Biochemist: The target is a DUF1934 domain-containing protein from Lapidilactobacillus: MVPHTAIQVQLTTKIDQGGVIETHQFTETGELTQKGTTLYLRYQEHQGEQPAVPVTFKLQTDQLLLTRGTTELRSQLLFQEQQTTTGQYQTVYGNLALTTQTTKFQVELDLPHLTGQIAVDYQLFSGDNLLGKYELRLIFNK

The starting antibody Fv, numbered sequentially along each chain, is: VH: EVQLQQSGAELVKPGASVKISCKASGYTSTAYRANWVKQSRGKSLEWIGYISTATGGTNYNQRFKGKATLTVDKSSSTAYIQLNSLTSEDSAVYYCARNPSYEIPFFLYWGQGTSVTVSS VL: DIVMTQTTSSLSASLGDRVTISCRASQDVNNLLNWYQQKPDGTVKLLLYYNTNLLSGVPSRFSGSGSGTDYSLTISNLEPEDIATYYCQQENSFPYTFGGGTKLEIK

This is the structural model for those sequences.
Amino acid sequence: MVPHTAIQVQLTTKIDQGGVIETHQFTETGELTQKGTTLYLRYQEHQGEQPAVPVTFKLQTDQLLLTRGTTELRSQLLFQEQQTTTGQYQTVYGNLALTTQTTKFQVELDLPHLTGQIAVDYQLFSGDNLLGKYELRLIFNK
Amino acid sequence: EVQLQQSGAELVKPGASVKISCKASGYTSTAYRANWVKQSRGKSLEWIGYISTATGGTNYNQRFKGKATLTVDKSSSTAYIQLNSLTSEDSAVYYCARNPSYEIPFFLYWGQGTSVTVSS
Amino acid sequence: DIVMTQTTSSLSASLGDRVTISCRASQDVNNLLNWYQQKPDGTVKLLLYYNTNLLSGVPSRFSGSGSGTDYSLTISNLEPEDIATYYCQQENSFPYTFGGGTKLEIK
């Protein structure tokens, strides 16, 4: 009942930690699935011959859940515009909980043409202490 | 399980170069920084710098510019440090360390250390 | 560079003791302060991150405190496996810097 549609995914993340800027870019083939008003975007992130890292974007009207990784290292970040949420990082040495503050949340979809853009700016905190600022930009198309 | 495996101990002559490898195994984030840390005998830990395994971008402690060169083989996710023009002051244990994700910079994963001994 | 100072380089204590290891930063590090344990065999492990957060699997007898420029690691009820050298490390600014270490020995 839920179709699986192949898409191309371009993800760019700009990372600002302590004033040092780093930009990560990935281009992957992914899968788009729609269930009611929820949109799932899934792909495998590749770096060389390393095992691929599964990534899921669960997009709802007012929020985005980003899940990355496997049981040994997995992150779950919830983004809600102008909201503070709790992000989870699972590691072999235990779970880390970080405060996520979303400062920009923009989504533009053209699902009949299988295109869309997601722009999320967020900050991570440990308690009241800023860890970094991040700009996430995802583009998908047929 | 995430493990960082470093290459074995090195005994080298003054003036030579040495290259130490650090290979990650297990499932890791695609957002990687391979950090390198020096520990001289009886001294503290010194951060040398990092290299992004995703981009090859580096951030060096200025004290180690010219001494250390960080590289990465992105296909194997193996990070390297090359130490040039070795002197007895470069004798130390060298650790690689990685953060759990690009958002979290603390050193969660540590290699076993590689002893470098510079002697005539 | 932020200088991290652990004024006590070596500390002797008895089993069951409460031990406090001090770490002072040359400027405010905004609780972006981590503690590492190095065992005598050279193995390094993270104990606490961002001052007060205990890594899962680390015994609850370890705790972090402080703010600004002054931080402490406390070990309550000292156990034999706590023989190690303890390093503070700031991640507020590049370059990352470590304290000089405090070697803990059991009497």

Structural biologist: All structures here are modelled, so every effect on binding is a prediction rather than a measurement.

Biochemist: VH Arg33 hydrogen-bonds to target Gln17 and forms a salt bridge with Glu22, while VH Tyr102 lies against target Ile15, His24 and Tyr134. With VH R33S and Y102Q, does the binder hold on any differently?

Structural biologist: Yes, its predicted hold is far weaker. VH Ser33 makes no lasting contact. VH Gln102 keeps target Ile15 and a backbone bond to Gln17, and hydrogen-bonds to His24, but loses Tyr134. Either the missing charge pair or the missing ring could be responsible.

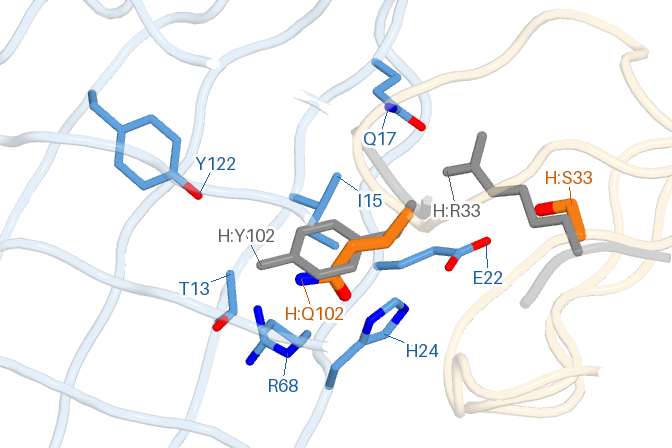
VH R33S and Y102Q near target Ile15, Gln17, Glu22 and His24, with old side chains gray, new ones orange and target residues blue. The close-ups each come from a single predicted structure, whose polar contacts are dashed; a bond that most other predictions lack is treated as absent in the text.

Biochemist: VL Tyr50 rests on target Ser126 and Leu131. Would VL Y50L outcompete the starting design?

Structural biologist: No, it is predicted to lose. Leucine keeps only target Ser126, suggesting that a broad ring covers this patch better.

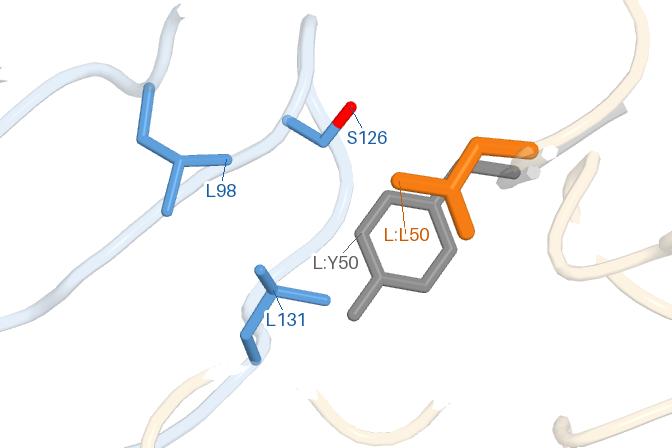
VL Y50L with target Leu98, Ser126 and Leu131.

Biochemist: VH Tyr32 contacts target Gln47, and VH Ser101 grazes target Tyr89. Do VH Y32L and S101R make the binder less sticky?

Structural biologist: No, it is predicted to be stickier, and this variant becomes the current lead. VH Leu32 has no stable contact, and VH Arg101 sits near the like-charged target Arg68, so neither explains the gain. It may be indirect: VH Thr30 now meets target Gln47, and VH Thr55 meets target His24.

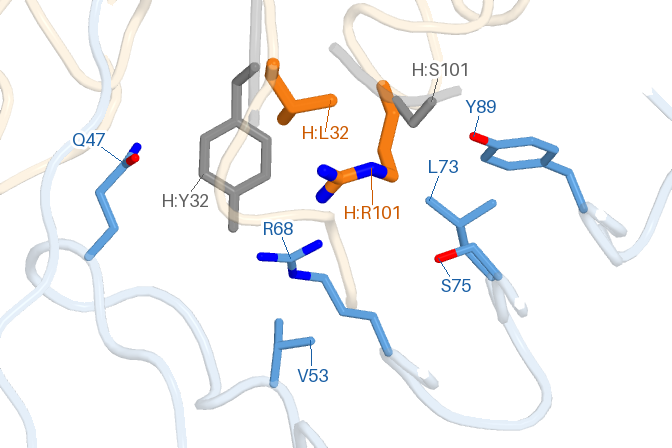
VH Y32L and S101R with target Gln47, Arg68, Leu73 and Tyr89.

Biochemist: VH Glu103 nestles against target Tyr89, Leu124 and Tyr134. Does VH E103D alter the hold?

Structural biologist: Yes, the modelled hold is far weaker than the current lead's. Aspartate only brushes the two tyrosines, and hydrogen bonds to target Glu45 and Glu49 disappear elsewhere. It has the same charge but is one carbon shorter, so reach probably matters.

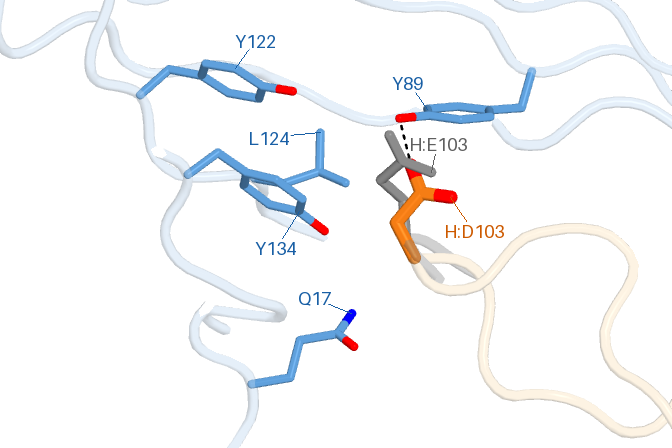
VH E103D with target Tyr89, Leu124 and Tyr134.

Biochemist: VH Tyr27 just skims target Pro51. Would VH Y27R outcompete the current lead?

Structural biologist: No, it is expected to lose. Arginine only skims target Pro51 and Glu72, while VH Thr30 loses target Phe26 and its hydrogen bond to Glu45, and VH Ile104 loses target Leu96. The tyrosine may help shape CDR-H1.

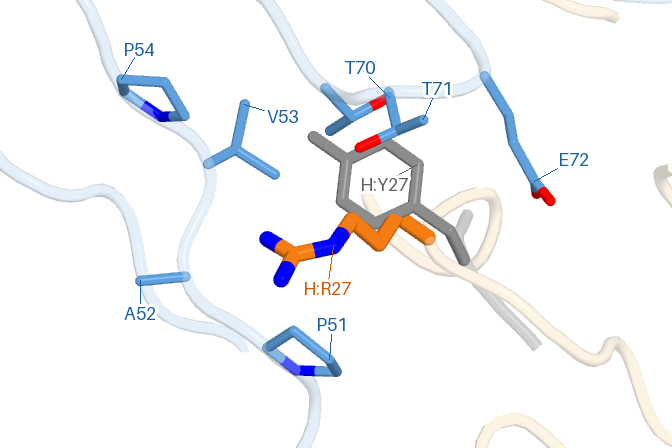
VH Y27R with target Pro51 and Glu72.

Biochemist: VH Gly57, in CDR-H2, has no consistent target contact. Is the binder less sticky with VH G57F?

Structural biologist: No, it is computed to be stickier, and the change is kept. The ring spreads over target Val20, Ile21 and Glu22, probably burying strand surface that glycine leaves open.

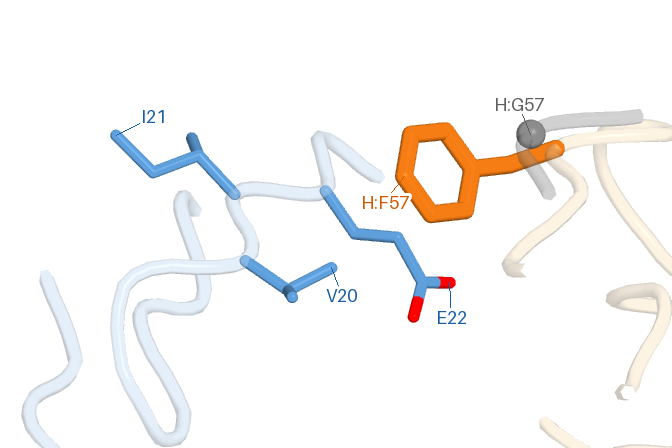
VH G57F with target Val20, Ile21 and Glu22.

Biochemist: VH Ala34 makes no lasting contact, and VH Tyr109 leans on target Tyr93. If we swap in VH A34N and Y109H, does the hold differ?

Structural biologist: Yes, the predicted hold improves, so both join the current lead. Histidine stays against target Tyr93 and adds a hydrogen bond to it, while VH Asn34 still lacks a steady target partner. The bond may help, but either change could account for the gain.

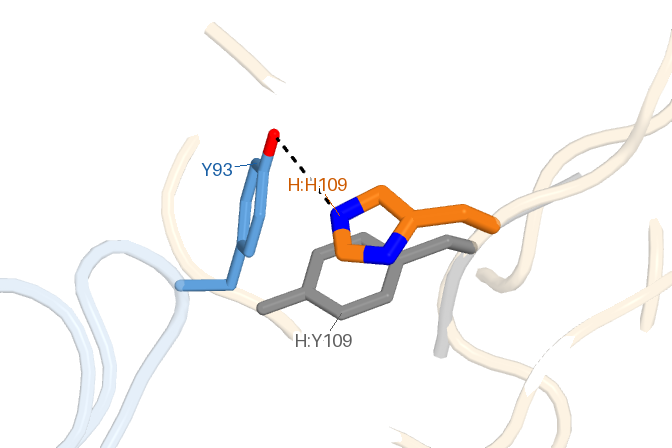
VH Y109H with target Tyr93.

Biochemist: VL Tyr50 now touches target Leu96 and Ser126, and VL Ser56 meets target Tyr93 with a backbone-to-backbone hydrogen bond. Would VL Y50F with S56E outcompete the current lead?

Structural biologist: Plausibly not; they look evenly matched in the predictions, so neither change is kept. Both positions retain their contacts, probably because these rely on the ring and the backbone rather than the hydroxyls.

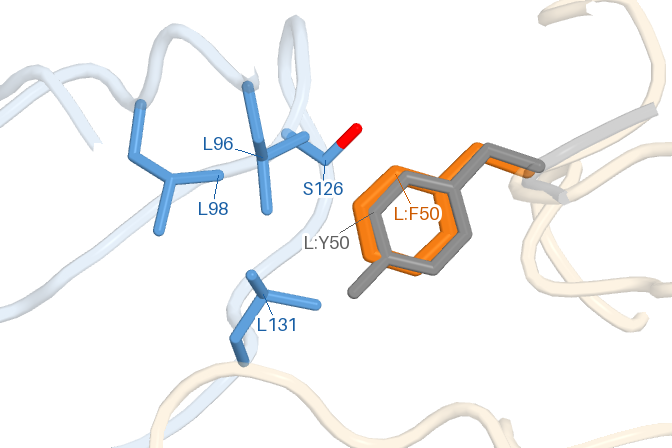
VL Y50F with target Leu96 and Ser126.

Biochemist: VH His109 bonds to target Tyr93, and VL Asn30 touches target Asn129 with a backbone hydrogen bond. Do VH H109Y and VL N30S make the binder less sticky?

Structural biologist: No, it is predicted to be about equally sticky, and the current lead stays. Tyrosine keeps the packing without the bond, while serine adds a bond to target Asn129. These may cancel, or the histidine may contribute little.

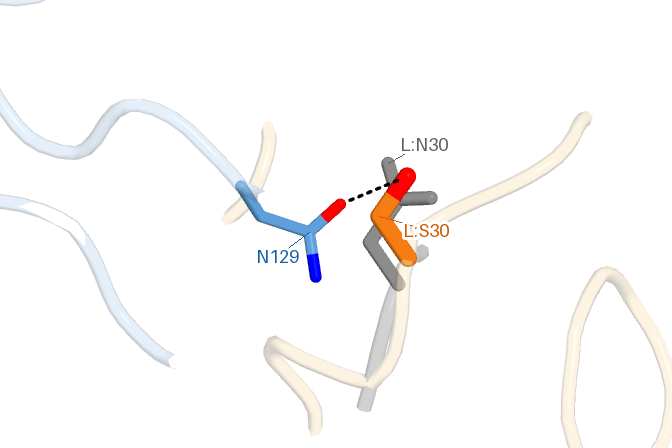
VL N30S with target Asn129.

Biochemist: VH Ser52 hydrogen-bonds to target Glu22, and VH Leu108 rests on target Tyr93. With VH S52R and L108I, does the binder hold on differently?

Structural biologist: Yes, it is predicted to lose hold. Arginine forms a salt bridge with target Glu22 and bonds to His24, and isoleucine keeps target Tyr93. However, VH Tyr102 loses target His24, and VH Glu103 loses its bond to target Tyr89. The bulky arginine may disturb its neighbors, though isoleucine could contribute.

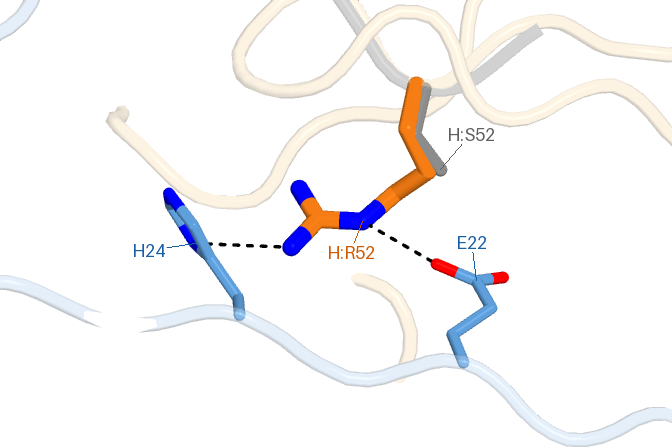
VH S52R with target Glu22 and His24.

Biochemist: VH Thr30 sits among target Phe26, Gln47 and Val53 and hydrogen-bonds to Glu45. Framework VL Tyr49 covers target Leu96 and bonds to the Asn95 backbone. Would VH T30I with VL Y49N outcompete the current lead?

Structural biologist: No, it is expected to fall behind. Isoleucine keeps every partner but target Glu45, and asparagine hardly reaches target Leu96. Losing either threonine's hydroxyl or tyrosine's reach could explain it.

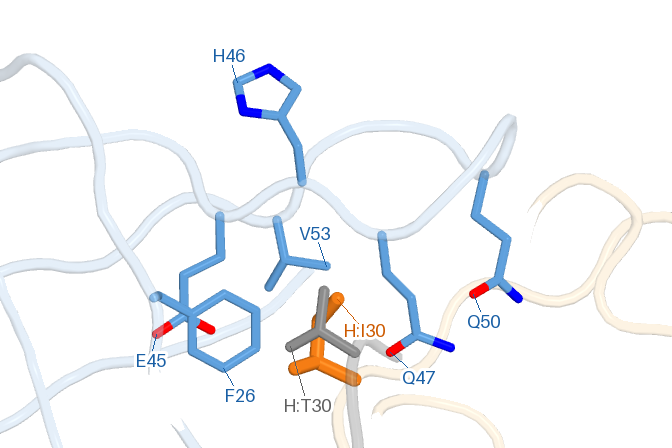
VH T30I with target Phe26, Glu45, Gln47 and Val53.

Biochemist: VH Ser52 bonds to target Glu22, and VH Phe57 covers target Val20 through Glu22. Is the variant with VH S52K and F57L less sticky?

Structural biologist: Yes, far less sticky by prediction. Lysine pairs with target Glu22 and bonds to His24, but leucine merely grazes Glu22. The new salt bridge apparently cannot offset the lost ring, and lysine's length may carry its own cost.

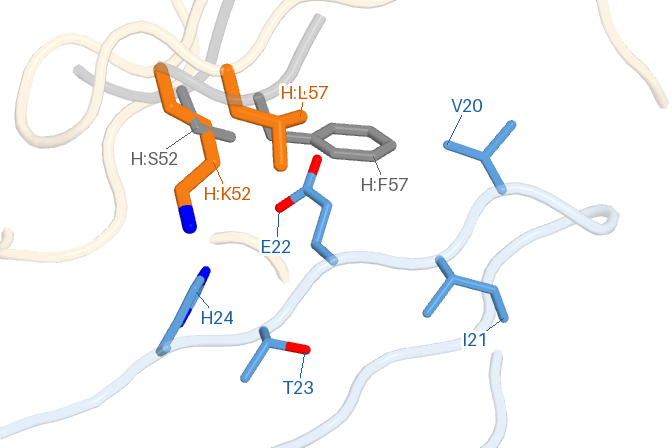
VH S52K and F57L with target Val20, Ile21, Glu22 and His24.

Biochemist: VH Arg101 touches target Leu73, close to the positive Arg68. Does VH R101Y alter the hold?

Structural biologist: Yes, the computed hold weakens. Tyrosine contacts target Arg74, Ser75, Tyr89 and Gln90, bonding to the backbones of Arg74 and Gln90. Yet VH Ser52 loses its bond to target Glu22, and VH Phe57 loses target Ile21. Fitting the ring may shift CDR-H2 out of place.

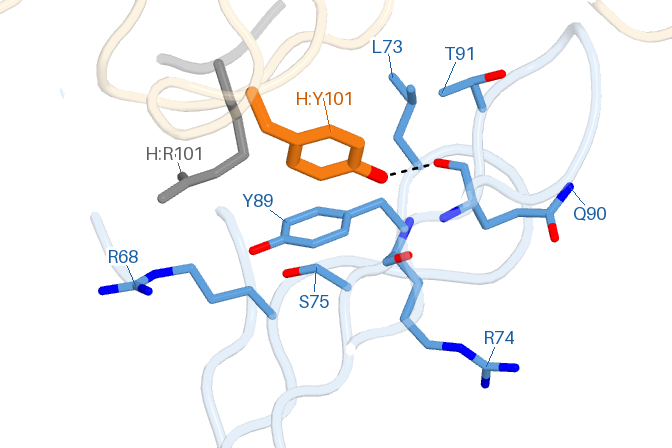
VH R101Y with target Arg68, Leu73, Arg74, Tyr89 and Gln90.

Biochemist: VH Arg33 engages target Gln17 and Glu22, and VL Tyr50 touches target Leu96 and Ser126. Would VH R33T with VL Y50F outcompete the current lead?

Structural biologist: No, it is predicted to lose. Threonine drops both partners, while phenylalanine keeps its own and adds target Leu131. Since VL Y50F also appears in an evenly matched variant, losing the arginine is the likelier cause.

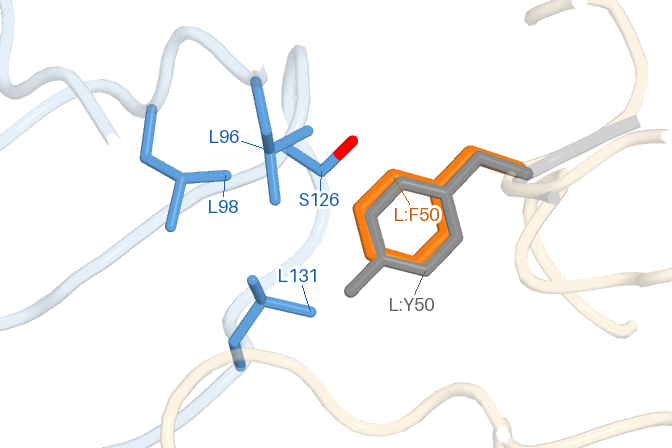
VL Y50F with target Leu96, Ser126 and Leu131.

Biochemist: Which design comes out best overall?

Structural biologist: The one carrying VH Y32L, A34N, G57F, S101R and Y109H, predicted to bind far better than the start: VH: EVQLQQSGAELVKPGASVKISCKASGYTSTALRNNWVKQSRGKSLEWIGYISTATGFTNYNQRFKGKATLTVDKSSSTAYIQLNSLTSEDSAVYYCARNPRYEIPFFLHWGQGTSVTVSS VL: DIVMTQTTSSLSASLGDRVTISCRASQDVNNLLNWYQQKPDGTVKLLLYYNTNLLSGVPSRFSGSGSGTDYSLTISNLEPEDIATYYCQQENSFPYTFGGGTKLEIK

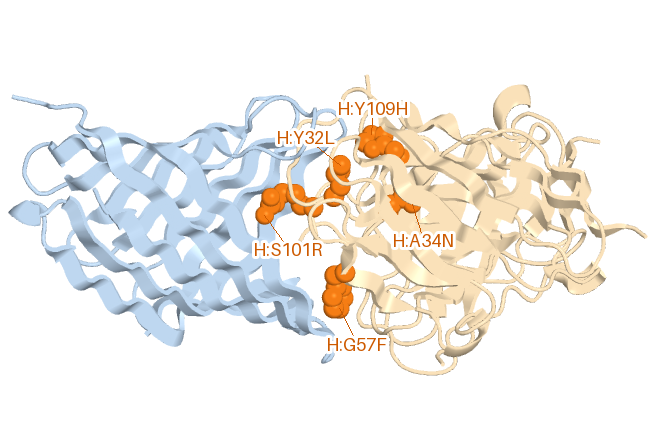
The final complex, with the target pale blue, the binder pale orange and side chains that differ from the start as orange spheres.

Biochemist: What does this target want from a binder?

Structural biologist: Around target Glu22, the predictions favor a positive VH Arg33, a small polar VH Ser52 and an aromatic VH Phe57. In CDR-H3, they favor arginine over tyrosine at VH 101, probably a ring at VH 102, and glutamate's full length at VH 103. Near target Leu96 and Ser126, they favor rings at VL 49 and 50, and beside target Glu45, the hydroxyl of VH Thr30. Target Tyr93 appears to accept histidine or tyrosine at VH 109. Of these preferences, only those at VH 57, 101 and 103 and VL 50 rest on single changes.

The predictions argue against shortening side chains that reach the target's strands, putting arginine at VH 27, or placing long positive residues at VH 52. Added contacts seem to help only when the surrounding interface can accommodate them.